Side-chain replacements in a minibinder against an SCP domain protein

The target was an SCP domain-containing protein from Burkholderiales.

Target sequence: MSHIHPFARRAGAALALCLALPPIPARAGEAPDLATGVLAEVNRYRVSQGLVPLVADDRLQAITLAHSQAMAQQGRLSHGGFQQRFDRSGARLCVENLAAGSLQPARVVAAWQRSPEHHRNLLEPRVQVAGVAATGSVVSLLACRFDSP

Starting binder sequence: VRIDRIVSDGRVYVQNYSLVYERDADGRIVAPRRHAALYDPRRDRVLASVEVDADDPDADERIAEAFREALARL

The two are predicted to dock like this:
Amino acid sequence: MSHIHPFARRAGAALALCLALPPIPARAGEAPDLATGVLAEVNRYRVSQGLVPLVADDRLQAITLAHSQAMAQQGRLSHGGFQQRFDRSGARLCVENLAAGSLQPARVVAAWQRSPEHHRNLLEPRVQVAGVAATGSVVSLLACRFDSP
Amino acid sequence: VRIDRIVSDGRVYVQNYSLVYERDADGRIVAPRRHAALYDPRRDRVLASVEVDADDPDADERIAEAFREALARL
Repeated sequence: MSHIHPFARRAGAALALCLALPPIPARAGEAPDLATGVLAEVNRYRVSQGLVPLVADDRLQAITLAHSQAMAQQGRLSHGGFQQRFDRSGARLCVENLAAGSLQPARVVAAWQRSPEHHRNLLEPRVQVAGVAATGSVVSLLACRFDSP
Repeated sequence: VRIDRIVSDGRVYVQNYSLVYERDADGRIVAPRRHAALYDPRRDRVLASVEVDADDPDADERIAEAFREALARL
């Protein structure tokens, strides 16, 4: 009596139901096309001037998102709280550019290019990482250098 | 100048703010610069430009006055 049987094959076919994870819901209050476009335009300009492109940084992204949300809620631009943003960044150097109004990526970068101090920030050779965020009609750019070398 | 007023009036002016922020060897913040500019994308020109100390308590009022004066001259 041999019980060499198909149950061994059936046991190997135990239904492992691979449940797909639910999709991660889209985050509210973000405008990634404007902010992504601004960083891309800034980096295109930096590269054209012989500088390295800024690398997106998750910490700086979170800082700029919170700041853009606060400014949009208040209805005005402000550098208020920049010591706190700088401390949270953990950086040795940061530059900050803000814009508000009728915004598109090229318009934001053109506005900064036409203003000498904002233009200097775009071309700061010591910064290597950035966060960019947009909320409503507000853009925040924070570009930094972390501790060295 | 209020952001929603600029957008809702159909104006295309852009308000720019900039800051440079670094630490010296003692960890103190050095030479913070605060600059604001009113940009007109139709003319591709800066209409007003103001530099103030980052800690100036009157900075926002001085910036707003400069921007109002520039817009009044259009």

All structures and outcomes here came from computation, and none was measured in an experiment.

The first mutant, Tyr13Ser/Val20Thr, was predicted to bind about as well as the starting binder, which remained the running best. Both original residues only grazed the target. Ser13 formed a backbone hydrogen bond with target Ser102, and Thr20 met target Val95 and hydrogen-bonded to target Asn121, yet the added contacts brought no clear benefit.

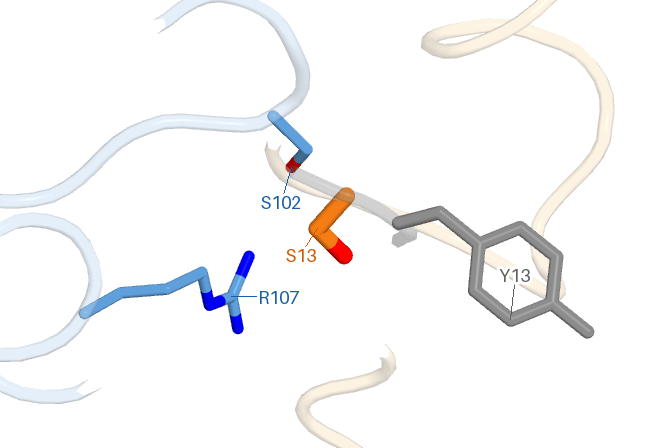
Tyr13Ser beside target Ser102 and Arg107, with the old side chain gray, the new one orange and target residues blue. Here and below, any dashes link polar atoms that lie close in one sampled model; the description keeps to bonds found in a majority of the models.

Arg23Pro/Tyr39Gly gave a large predicted loss, and the binder could not be placed reliably. Arg23 had rested on target Phe86 and formed a salt bridge with target Asp87, while Tyr39 had covered target Ala110, Ala111 and Arg114. Besides removing those side chains, proline and glycine may have destabilized their strands.

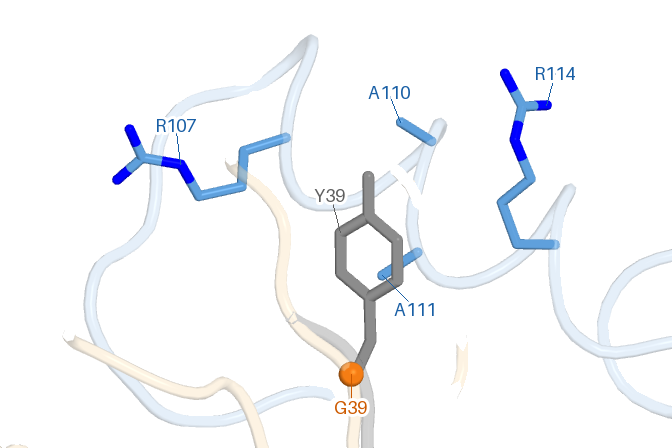
Tyr39Gly laid onto the earlier pose, with target Arg107, Ala110, Ala111 and Arg114.

Ile3Thr/Ser18Tyr/Tyr21Leu was computed to be highly unfavorable and yielded no trustworthy complex. Ile3 had touched target Gly75, Arg76 and Ala100, Ser18 had a backbone hydrogen bond to target His79, and Tyr21 had lain against target Phe82 and Phe86. Lost nonpolar packing or crowding at position 18 could have been responsible.

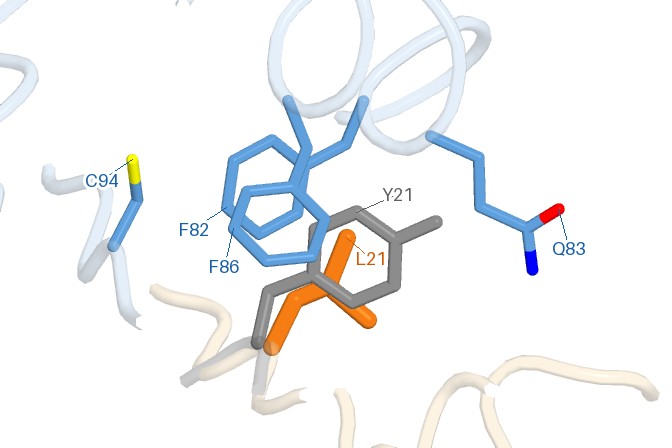
Tyr21Leu with target Phe82, Gln83, Phe86 and Cys94.

Asn16Ala/Tyr17Leu was predicted to bind better and became the running best. In the binder's first strand, Ala16 kept the asparagine's contacts with target His118. Where Tyr17 had packed only against target His79, Leu17 also reached target Leu77 and Leu98, pairing backbones with the latter. The strand seemed better seated, though neither replacement was tested alone.

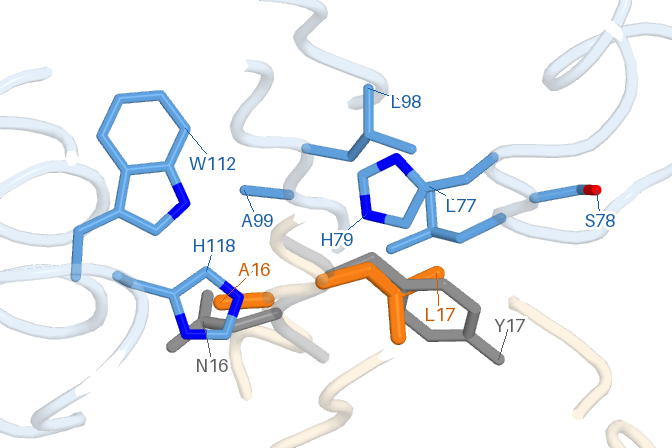
Asn16Ala/Tyr17Leu with target Leu77, His79, Leu98 and His118.

Glu22Gln/Tyr39Phe was inferior by the score and was dropped. Gln22 stayed against target Leu93 but lost the glutamate's salt bridge to target Arg126. Phe39 retained the tyrosine's packing, so the missing charge was the likelier cause, although the lost hydroxyl could also have mattered.

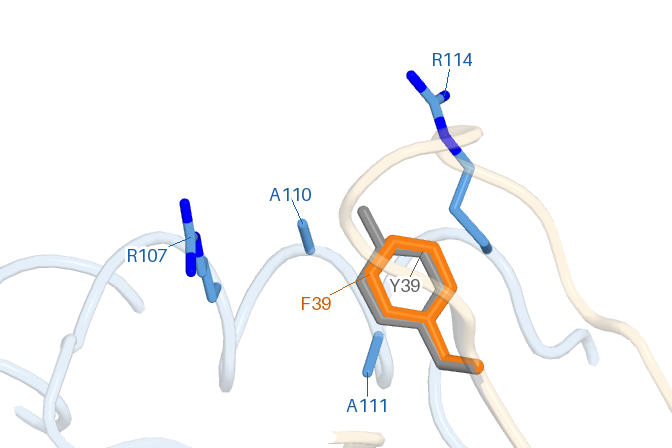
Tyr39Phe with target Arg107, Ala110, Ala111 and Arg114.

Val12Tyr/Ala16Phe was expected to be a far weaker binder. Loop position 12 remained at the fringe of the interface. Phe16 kept its backbone hydrogen bond to target His118 but no longer packed there, and binder Val14, Tyr39 and Pro41 lost contacts along a target helix. The ring probably needed more room than the alanine site offered.

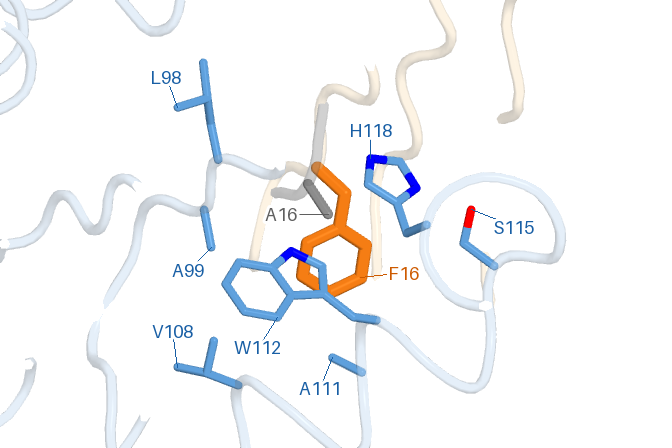
Ala16Phe among target Leu98, Ala111, Trp112 and His118.

A large predicted loss followed Gln15Glu/Ala16Pro, which had no dependable bound structure. Gln15 had paired backbones with target Ala100, and the Ala16 backbone had bonded to target His118. Proline at 16 may have distorted this stretch of strand, though its effect could not be separated from the new charge at 15.

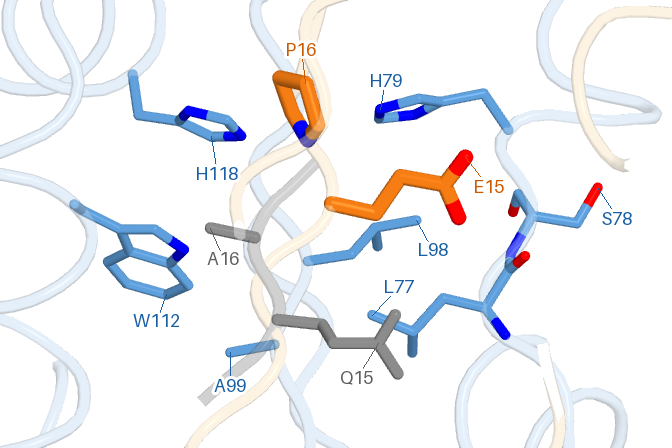
Gln15Glu/Ala16Pro laid onto the earlier pose, with target Leu77, Leu98, Trp112 and His118.

Val14Ile/Gln15Pro was computed to be favorable and was carried forward. Ile14 extended the valine's contact with target Ala111 to target Ser102 and Arg107. Pro15 preserved the backbone bond with target Ala100 and added packing against that residue and target Leu77. Proline can still accept a hydrogen bond through its carbonyl, and the extra nonpolar contact at either position plausibly helped.

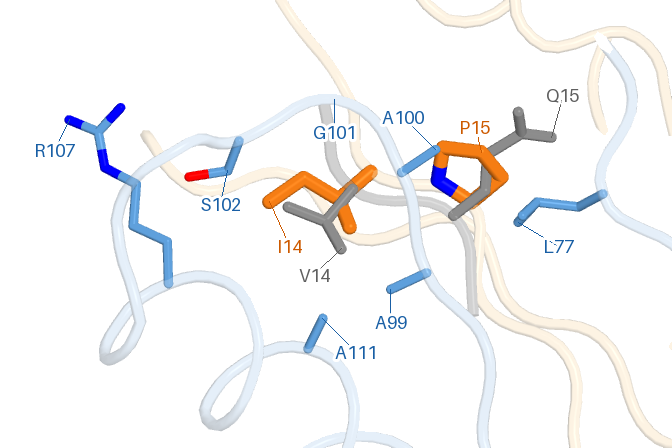
Val14Ile/Gln15Pro with target Leu77, Ala100, Ser102, Arg107 and Ala111.

Pro15His/Leu17Tyr was predicted to bind worse than the new running best. His15 held the backbone bond but gave up the proline's packing against target Leu77 and Ala100. Tyr17 made the same contacts as leucine here, which pointed toward position 15 without isolating it.

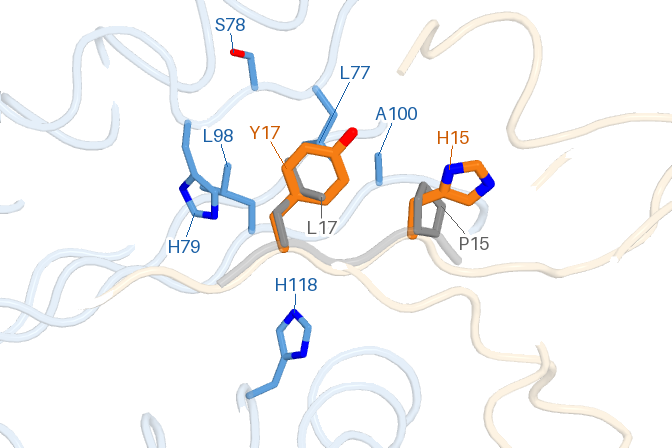
Pro15His/Leu17Tyr with target Leu77, His79, Leu98 and Ala100.

Arg2Ile/Ser18Asp was far inferior by the score. Loop position 2 made little contact either way. Asp18 kept the serine's backbone bonds to target His79 and His118, gained a hydrogen bond to target Asn121, and came up against target Glu117. Repulsion between the neighboring carboxylates may have outweighed the new bond.

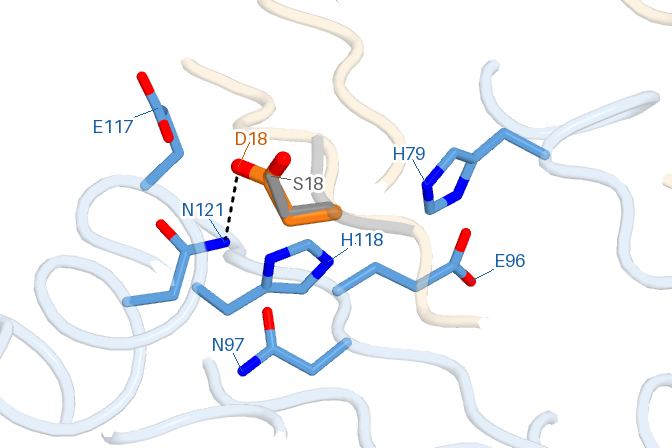
Ser18Asp with target His79, Glu96, Glu117, His118 and Asn121.

Val1Ala/Pro15Ile was computed to be unfavorable. Ala1 paired backbones with target Leu77 just as valine had. Ile15 still leaned on that leucine but, like histidine, lost the packing against target Ala100, suggesting that the shape of the proline ring mattered beyond its hydrophobicity.

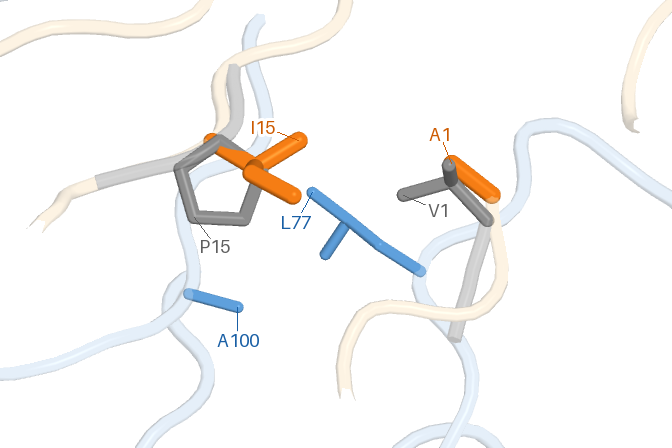
Val1Ala/Pro15Ile with target Leu77 and Ala100.

Ile3Leu/Leu19Ile brought a predicted gain and became the running best. Leu3 stayed on target Gly75 and Arg76. Ile19 retained the leucine's packing against target His79 and Phe82 and added a backbone hydrogen bond to that histidine, while binder Arg33 gained a salt bridge with target Glu117. Beta-branched residues favor strands, so isoleucine may have steadied this one.

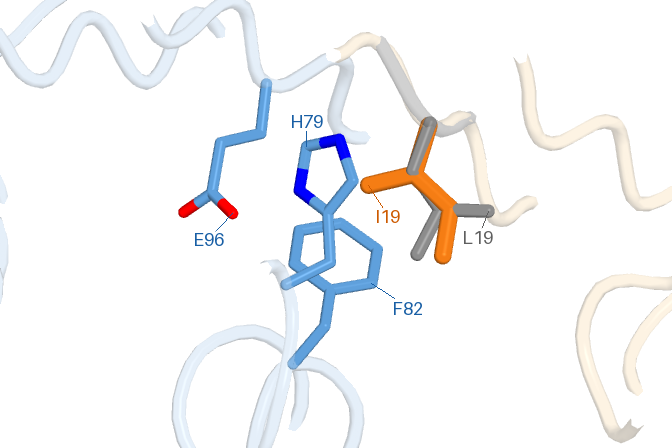
Leu19Ile with target His79, Phe82 and Glu96.

Arg23Met/Asp60Gly was expected to be a weaker binder. Met23 preserved the contact with target Phe86 and the backbone pairing with target Arg92 but could not form the salt bridge to target Asp87. Asp60 had only brushed target Ser78. Either the lost ion pair or a flexible glycine in the binder's helix could have explained the result.

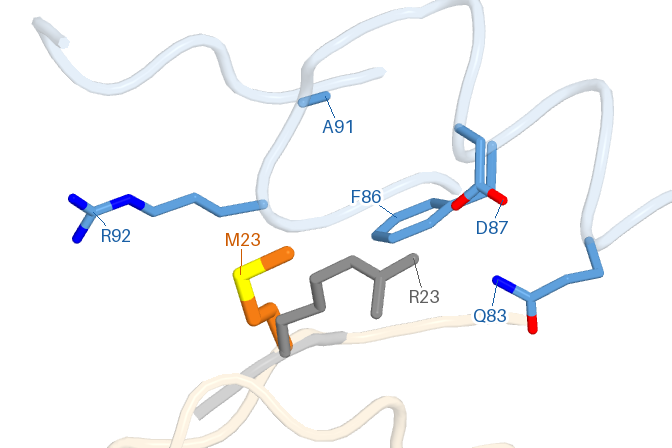
Arg23Met with target Phe86, Asp87 and Arg92.

Arg42Glu/Val46Ile/Val52Leu was superior by the score and was kept. Arg42, in a loop, had no lasting target contact, whereas Glu42 formed a salt bridge with target Arg107, against which binder Pro41 also settled. Ile46 touched target Arg114 and Ser115 as valine had, and position 52 stayed off the interface. The charge reversal was the most apparent explanation, though it was not isolated.

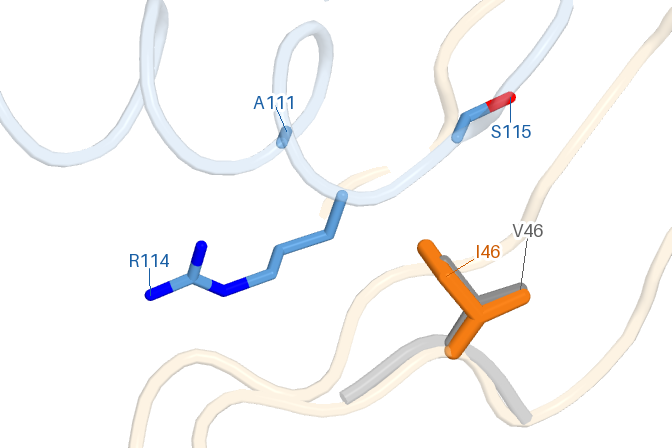
Val46Ile with target Ala111, Arg114 and Ser115.

Ile29Gly/Pro32Ile was predicted to bind worse. Ile29 had reached from a loop onto target Phe86, which glycine scarcely touched, and the backbone bond from binder Leu17 to target His79 disappeared. Neither residue at 32 held a target contact, but both replacements could have loosened the loop.

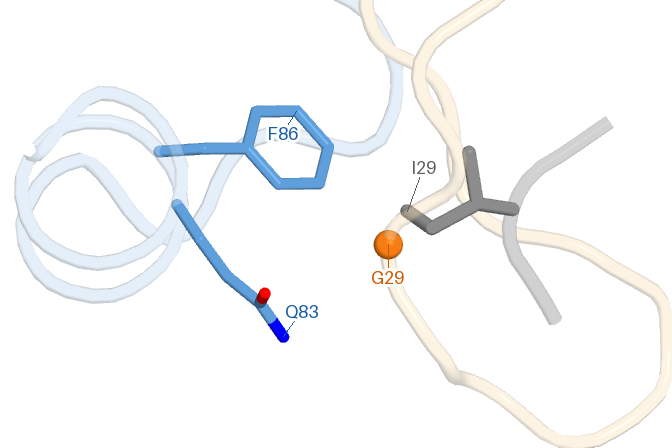
Ile29Gly with target Gln83 and Phe86.

Ile19Leu/Ile29Gly produced a predicted loss. Leu19 kept its packing but lost the backbone bond to target His79, as did binder Leu17, and position 29 again left target Phe86. The two losses sharing Gly29 suggested that the isoleucine there was useful, although each involved another replacement.

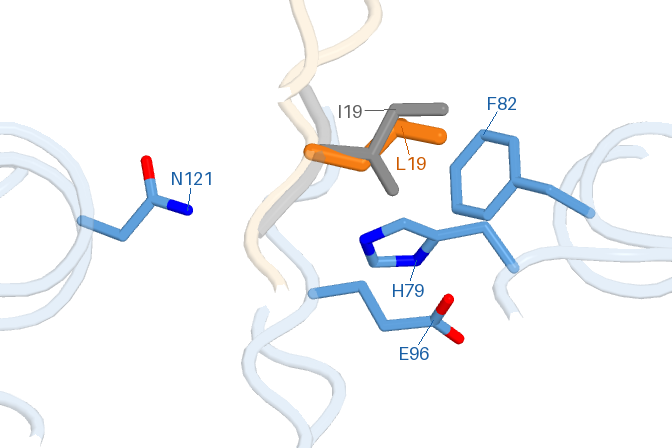
Ile19Leu with target His79, Phe82, Glu96 and Asn121.

The overall best carried Ile3Leu/Val14Ile/Gln15Pro/Asn16Ala/Tyr17Leu/Leu19Ile/Arg42Glu/Val46Ile/Val52Leu. It was predicted to bind far better than the start, with a confidently modelled interface.

Final binder sequence: VRLDRIVSDGRVYIPALSIVYERDADGRIVAPRRHAALYDPERDRILASVELDADDPDADERIAEAFREALARL

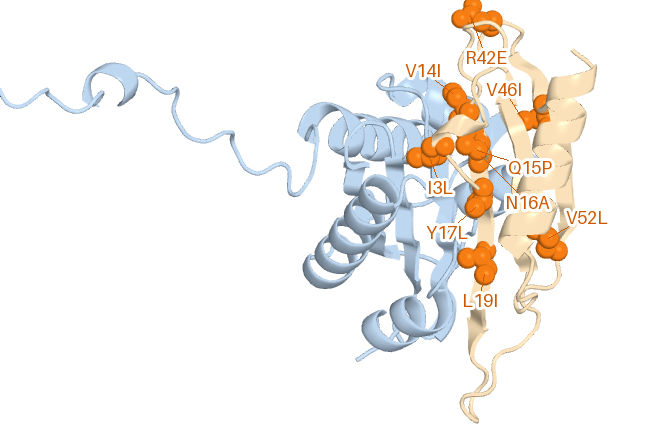
The final complex, with the target pale blue, the binder pale orange and side chains that differ from the start as orange spheres.

The predictions favored a binder whose first strand paired backbones with the target from Arg92 to Ala100, through binder positions 15, 17, 19, 21 and 23. Because replacements always came in groups, the preferences at single positions remained inferences. The favored strand had isoleucine at 14, proline at 15 against target Leu77 and Ala100, and small residues at 16 and 18 beside target His118. Leucine at 17 and isoleucine at 19 met target His79, while binder Tyr21 and Ile29 covered the patch formed by target Phe82 and Phe86. Binder Tyr39 lay against target Ala110, Ala111 and Arg114.

Around this core, the predictions favored complementary charges: acidic residues at binder 22, 42 and 44 facing target Arg126, Arg107 and Arg114, respectively, and arginines at binder 23 and 33 facing target Asp87 and Glu117. They disfavored mutants with phenylalanine or proline at 16, aspartate or tyrosine at 18, histidine or isoleucine in place of Pro15, neutral residues at 22 or 23, or glycine at 29 or 39.